Q: The target is aminoglycoside phosphotransferase from Streptomyces.

Target sequence: MNDSAEQAHTADRLWREHRREPFPDSLRHGAFDGTDVWLLEWGMAGSLVRRLDHGGPLDAEDSALLRTGIDGLDRVIPGMGDGAAADYCRRLRRIAALAVGDTPAD

Starting minibinder: SKARFFFSEFESKEPGIALVLVIELKTLEKLIFAVDLDTKEATQITKEEVDANDPAEQKPDDGLTAADKEALSKAAEAAQ

Computed backbone of the complex, before any changes:
């Protein structure tokens, strides 16, 4: 398993790359299966930006927000099928998981 | 419960406006404020209002000073 600091460093790099991607048009307005993905990402982005700015470990509140975001993404990703929206959400989920020190399930 | 703030400058036809997301950790309720960065006036808005103005631009946190963030925290607390 990777070092938590190494995973968080990877998350910072991936986040910088991810934020260049436009938010998927199909998810822009309204809720998907009861979840507004734009708001979900917005809440998670605050934690990821603070991680990048401070360079240190997330505090408990940011970690909780990212874990809540991961749970929300896990509820909506299966229904999206294949495509840009699902890819966007999977990428975000991976970034958040690395930032909180979770490893992807094998 | 504690409020959490995510700040984003909305880069669109109206520069100098920041969108501020406040999340109450206990309930996960979200409040949204539009903030004029010149005057520091904050107005609570709804997600429907955000959607109507096409807010897809994502500029996470950074034209705001520490004083701006403190003022926004107080405004968000008052709105709760």
């Amino acid at each position: 398993m990777n070092d938590s600091a190494e995973q968080a460093h990877t998350a910072d790099r991936l986040w910088r790359e991810h934020r260049r991607e436009p938010f998927p048009d199909s998810l822009r307005h309204g809720a998907f299966d009861g979840t507004d993905v734009w708001l979900l990402e917005w809440g998670m982005a605050g934690s990821l930006v603070r991680r990048l700015d401070h360079g240190g470990p997330l505090d408990a509140e940011d970690s909780a927000l990212l874990r809540t975001g991961i749970d929300g993404l896990d509820r909506v990703i299966p229904g999206m099928g294949d495509g840009a929206a699902a890819d966007y959400c999977r990428r975000l989920r991976r970034i958040a998981a690395l930032a909180v020190g979770d490893t992807p399930a094998d | 419960s504690k409020a959490r703030f995510f700040f984003s400058e909305f880069e669109s036809k109206e520069p100098g406006i920041a969108l501020v997301l406040v999340i109450e950790l206990k309930t996960l309720e979200k409040l949204i404020f539009a903030v004029d960065l010149d005057t520091k006036e904050a107005t609570q808005i709804t997600k429907e209002e955000v959607d109507a103005n096409d807010p897809a631009e994502q500029k996470p946190d950074d034209g705001l000073t520490a004083a701006d963030k403190e003022a926004l925290s107080k405004a968000a607390e008052a709105a709760q």

A: All structures and binding outcomes here are computed, and it would take experiments to confirm them.

Q: What does Phe5→Trp + Leu25→Tyr do to the binder?

A: Phe5, on the first strand, has no lasting target contact, while Leu25, in a loop, rests against the target's Glu61 and Leu65. The pair is predicted to destabilize the complex. No reliable pose emerges. Tyrosine may be too bulky for leucine's place, but either substitution could be responsible.

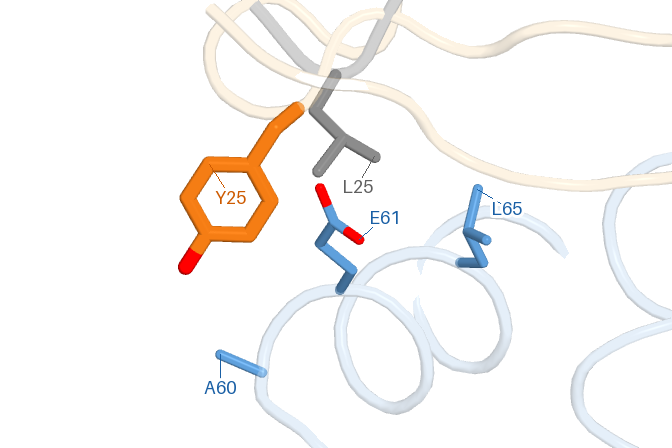
Leu25→Tyr is shown with the old side chain gray, the new one orange, and target Ala60, Glu61 and Leu65 blue. In every panel, a dashed line is a polar contact in that particular model; some don't hold up in repeat predictions, and the text doesn't count them.

Q: How about Lys2→Tyr + Phe6→Ile?

A: The binder's loop residue Lys2 makes no consistent contact, and Phe6, on the first strand, lies over target Gly46. This variant comes out behind in the prediction, with its placement uncertain. Isoleucine might fit poorly against the target helix, though its effect is not separated from that of Tyr2.

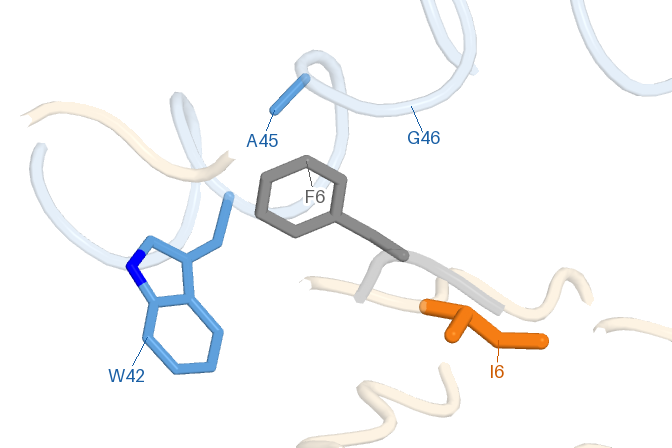
Phe6→Ile is shown with target Trp42, Ala45 and Gly46.

Q: And Val20→Glu alone?

A: Val20, on the binder's second strand, only grazes target Trp42. The variant is far less likely to bind, by the model. There is no dependable pose to explain this, but a charge here may disrupt the binder's own hydrophobic packing.

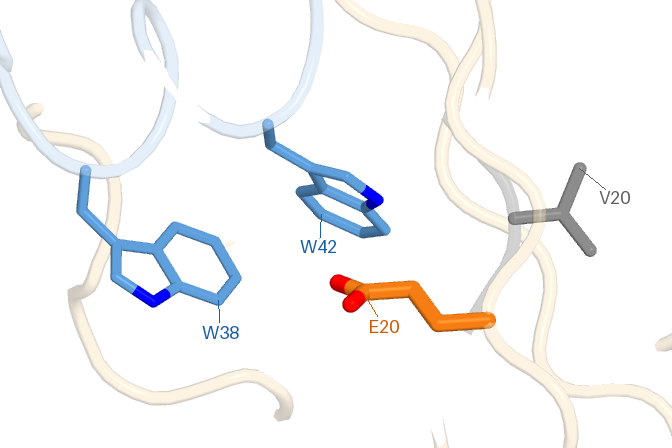
Val20→Glu is overlaid on the parent's pose beside target Trp38 and Trp42.

Q: What happens with Leu21→Met?

A: Leu21, also on the second strand, presses against target Trp42. The substitution is predicted to destabilize the complex. The new contacts are uncertain, but flexible methionine may fill this space less snugly than branched leucine.

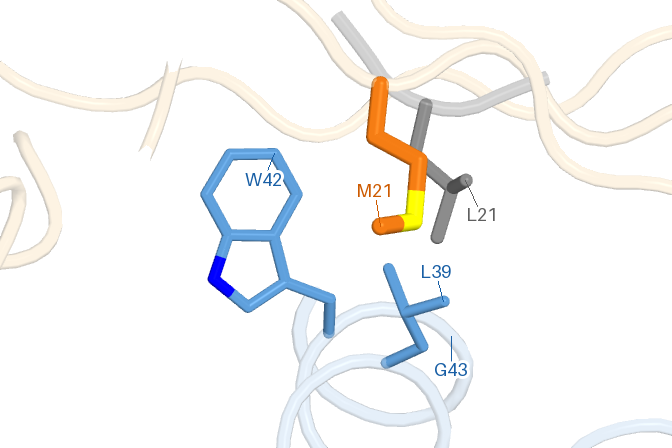
Leu21→Met appears with target Leu39, Trp42 and Gly43.

Q: What about Phe6→Ala?

A: This removes the binder's ring over target Gly46. The prediction is about level, so the parent sequence stays. Ala6 brushes target Leu65, the binder's Phe7 backbone gains a hydrogen bond to target Arg50, and its Ser8 bonds to the target backbone at Trp42 and Gly46. Meanwhile, binder Arg4 loses its packing and salt bridge with target Glu61, and binder Lys47 leaves target Leu39. Gains and losses may cancel.

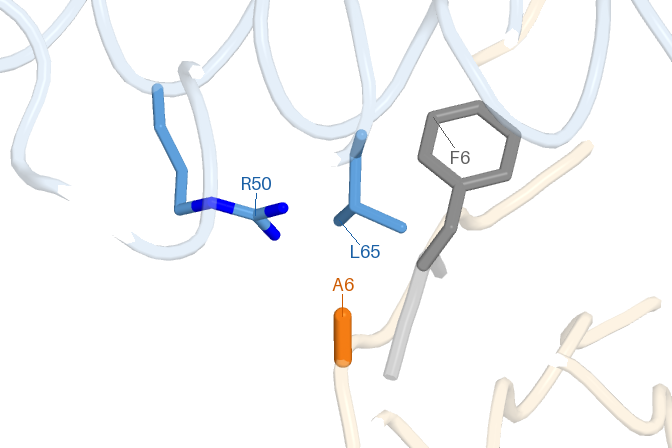
Phe6→Ala is shown near target Arg50 and Leu65, with the parent laid onto the variant's pose.

Q: How does Arg4→His + Val20→Gly fare?

A: The binder's loop residue Arg4 lies against target Glu61 and forms a salt bridge with it, while Val20 skims target Trp42. The variant comes out far behind in the prediction, without a trustworthy pose. Histidine is mostly uncharged and glycine tends to weaken strands, so either could contribute.

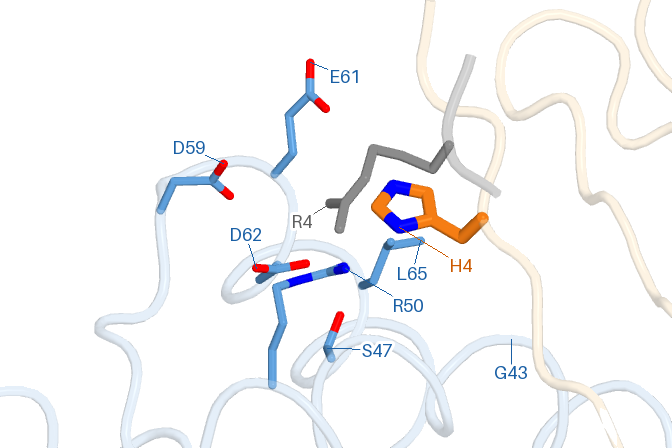
Arg4→His is shown with target residues including Arg50, Asp59, Glu61 and Asp62.

Q: And Ile32→Glu + Asp51→Glu?

A: Ile32, on the binder's third strand, meets target Trp42. Asp51, on its first helix, touches target His29 and sits near the like charge of target Asp36. The pair is predicted to destabilize the complex greatly, and its pose is unresolved. Burying a carboxylate against tryptophan is a plausible cost, although the two substitutions cannot be judged separately.

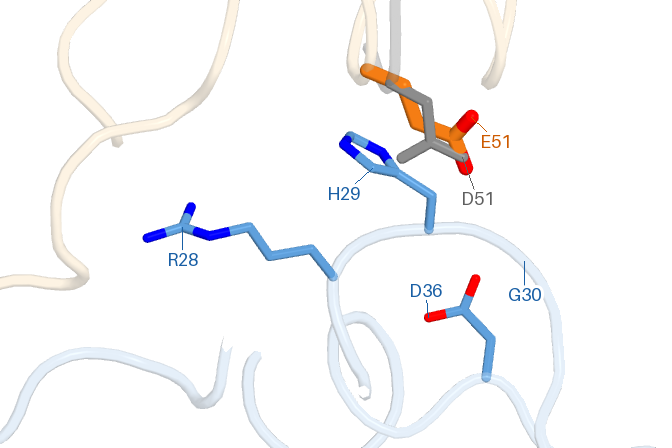
Asp51→Glu is overlaid on the parent's pose near target Arg28, His29, Gly30 and Asp36.

Q: What does Arg4→Tyr do by itself?

A: It replaces the binder's salt-bridge partner for target Glu61. By the model, binding becomes much less likely, and no clear pose results. A positive charge may suit this acidic patch. However, the Ala6 variant loses the same bridge without a net cost, so the bridge alone may not explain the drop.

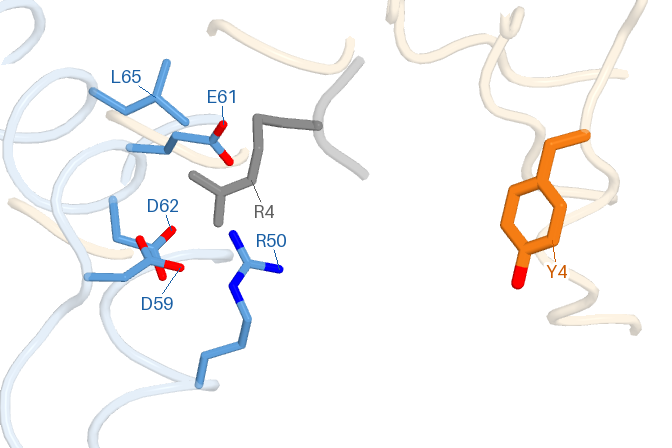
Arg4→Tyr is overlaid on the parent's pose with target Arg50, Asp59, Glu61, Asp62 and Leu65.

Q: How about Gln58→Glu?

A: Gln58, in a binder loop, has only a glancing contact with target Trp38. The variant falls behind in the prediction and cannot be placed reliably. Since the shape hardly changes, the added charge or the lost hydrogen-bond donor is the likely cause.

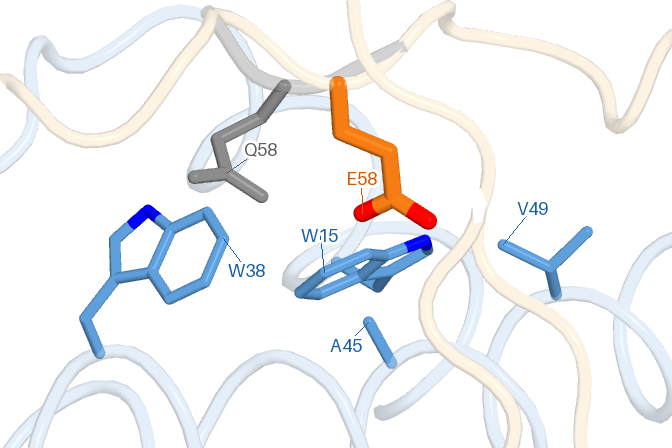
Gln58→Glu is overlaid on the parent's pose with target Trp15, Trp38, Ala45 and Val49.

Q: What comes of Leu21→Tyr?

A: The binder's Leu21 sits against target Trp42. With tyrosine there, the design is far less likely to bind, by the model. No pose is convincing, but together with the methionine result, this suggests a space shaped for leucine, with little room for a large, polar-tipped ring.

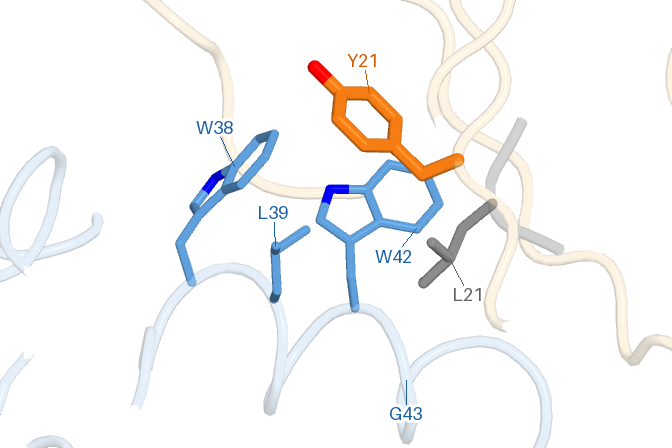
Leu21→Tyr appears with target Trp38, Leu39, Trp42 and Gly43.

Q: And Asp54→Leu + Pro60→Tyr?

A: Both are binder loop positions. Asp54 forms a salt bridge with target Arg28, and Pro60 just reaches target Arg19. The pair is predicted to stabilize the complex, and this variant becomes the parent sequence.

Leu54 now leans on target Trp38. Tyr60 nestles among target Trp15, Trp42 and Ala45, and its backbone hydrogen-bonds to target Arg19. Binder Ser8 gains bonds to the target backbone at Trp42 and Gly46, while binder Arg4, Leu25 and Pro55 each lose some packing. Covering more aromatic surface probably outweighs the lost salt bridge, but neither substitution can take the credit alone.

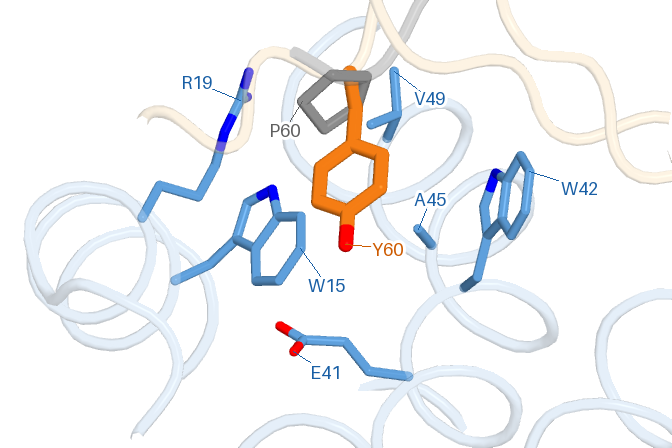
Pro60→Tyr is shown with target Trp15, Arg19, Glu41, Trp42, Ala45 and Val49.

Q: What does Ile23→Arg do to this parent sequence?

A: Ile23, on the second strand, contacts target Leu65. The variant comes out behind in the prediction. Arg23 still reaches that leucine, and binder Val50 gains contact with target Trp42, while binder Lys47 loses target Trp38. A charged side chain is probably a poorer partner for leucine than isoleucine is.

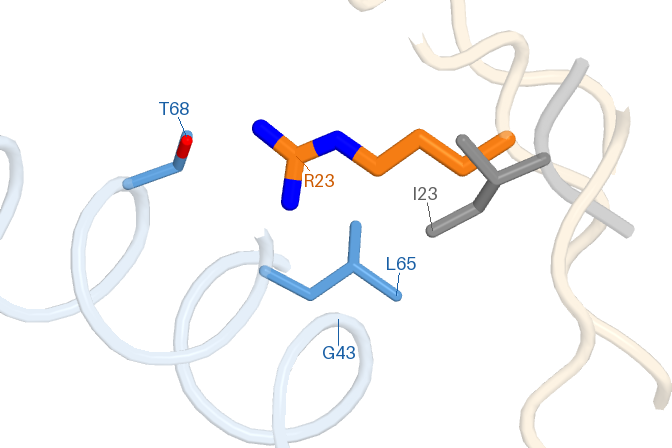
Ile23→Arg appears with target Gly43, Leu65 and Thr68.

Q: How about Asp51→Leu?

A: In the parent sequence, this helix residue touches target His29 and hydrogen-bonds to it. The variant comes out ahead in the prediction, so Leu51 is carried forward. It gives up the hydrogen bond but lies against target Arg28, His29 and Trp38, and its neighbor Val50 picks up target Trp42. Leucine likely extends the hydrophobic contact while removing a negative charge near target Asp36.

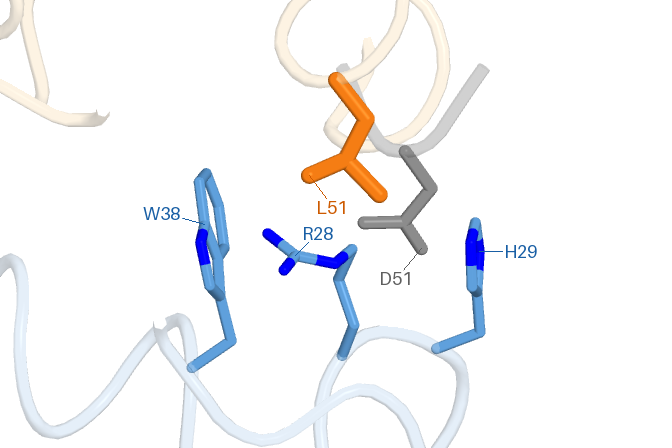
Asp51→Leu is shown with target Arg28, His29 and Trp38.

Q: And Phe10→Leu?

A: Phe10, on the first strand, rests on target Trp38 and Trp42 in the current parent sequence. The variant is far more likely to bind, by the model, and becomes the new parent. Leu10 keeps both tryptophan contacts, binder Ser8 settles against target Trp42, and binder Gln58 gains a hydrogen bond to target Trp38. A smaller, nonaromatic side chain may let the surrounding residues seat more closely.

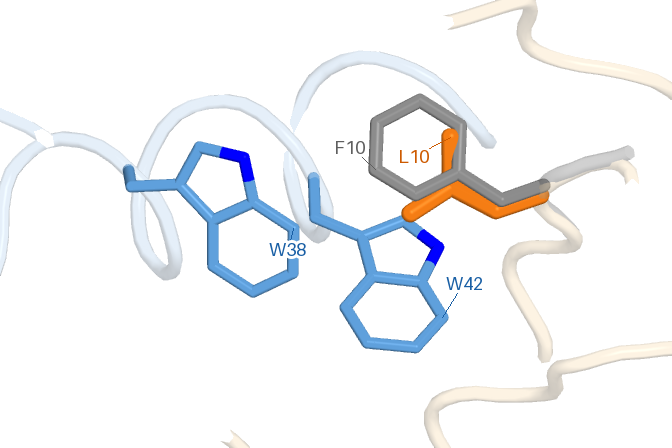
Phe10→Leu appears with target Trp38 and Trp42.

Q: What happens with Val20→Leu?

A: The binder's Val20 still makes only marginal contact with target Trp42. The substitution is predicted to destabilize the complex severely. Leu20 is just as marginal, but binder Leu21 and Lys30 lose target Leu39, and binder Gln58 loses its bond to target Trp38. Binder Lys59 gains hydrogen bonds to target Tyr88 and the target backbone at His18 and Glu21, apparently without compensating. With the glutamate and glycine variants also far behind, valine's compact, strand-favoring shape may support the binder's own fold.

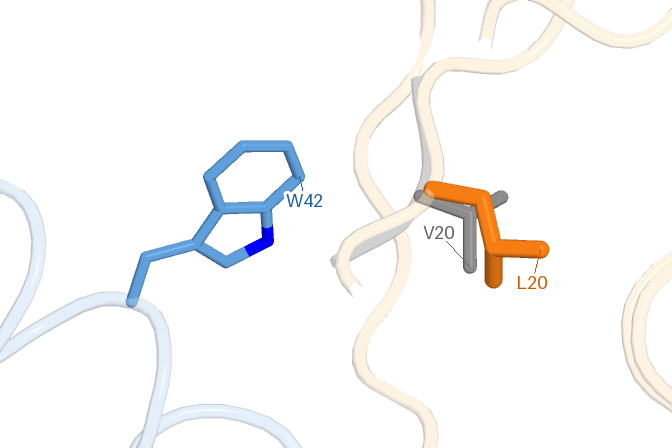
Val20→Leu is shown with target Trp42.

Q: How does Asp61→Lys fare?

A: Asp61, in a binder loop, lightly brushes target Val49. Predicted stability is essentially unchanged, and the parent sequence is kept. Lys61 makes the same faint contact, so the position is probably too peripheral for its charge to matter.

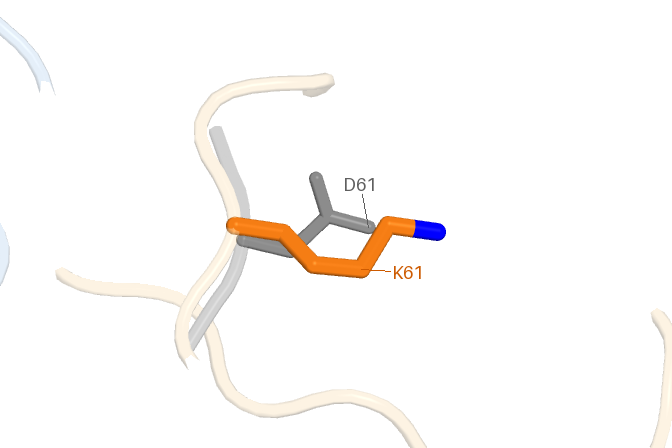
Asp61→Lys is shown with no target residue close enough to draw.

Q: What about Leu28→Val?

A: Leu28, on the binder's third strand, scarcely reaches target Leu65. The variant comes out about even in the prediction and is not adopted. Val28 has no persistent target contact, which suggests that the original one contributes little.

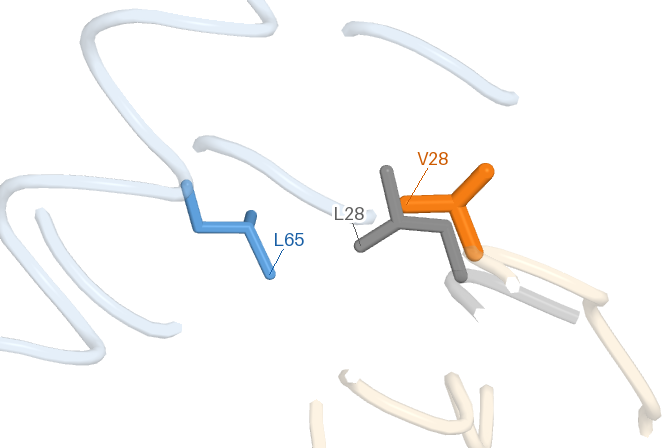
Leu28→Val appears with target Leu65.

Q: And Leu10→Met?

A: The binder's Leu10 lies against target Trp38 and Trp42. The variant is about as likely to bind, by the model, so leucine stays. Met10 touches both rings, binder Asp62 gains contact with target Arg50, and binder Glu48 loses a hydrogen bond to target His29. The site seems to accept either of these nonaromatic, hydrophobic side chains.

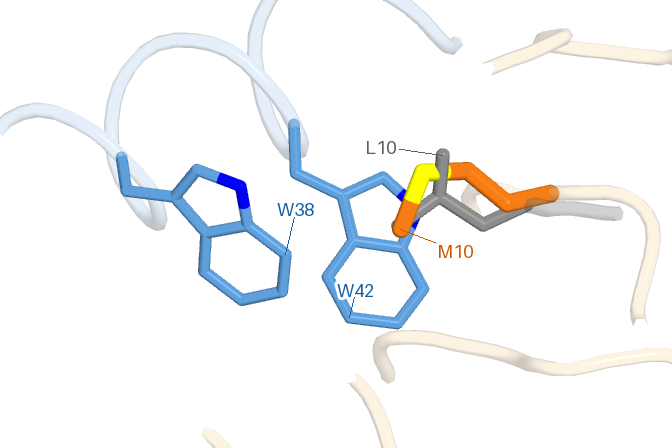
Leu10→Met is shown with target Trp38 and Trp42.

Q: Which design is best overall?

A: The one carrying Phe10→Leu + Asp51→Leu + Asp54→Leu + Pro60→Tyr. It comes out far ahead of the start in the prediction, with a confidently modelled interface.

Its sequence is: SKARFFFSELESKEPGIALVLVIELKTLEKLIFAVDLDTKEATQITKEEVLANLPAEQKYDDGLTAADKEALSKAAEAAQ

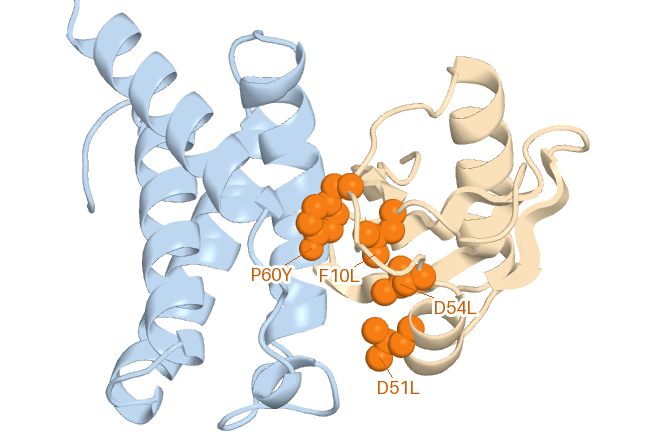
The whole final complex is shown with the target pale blue, the binder pale orange, and side chains that differ from the start as orange spheres.

Q: What does this target want from a binder?

A: The predictions favor closely fitted hydrophobic cover for the target's helical Trp38 and Trp42, supplied by binder Leu10, Leu19, Leu21, Ile32, Val50 and Leu51. They prefer leucine or methionine to phenylalanine at position 10, and leucine to aspartate at 51. Leu54 and Tyr60 are favored as a pair, with the tyrosine reaching target Trp15 and, in the final model, hydrogen-bonding to target Glu41.

Polar contacts complete the modelled interface. Binder Ser8 bonds to the target backbone, Gln58 bonds to target Trp38, and Arg4 and Lys47 form salt bridges with target Glu61 and Asp36, respectively.

Within the binder, the predictions favor keeping Arg4, Leu21 and Ile23, along with Val20 despite its slight contact. They argue against glutamate at 20 or 58, arginine at 23 and tyrosine at 4 or 21, and less certainly against glutamate at 32. The changes at 28 and 61, and alanine at 6, make little predicted difference.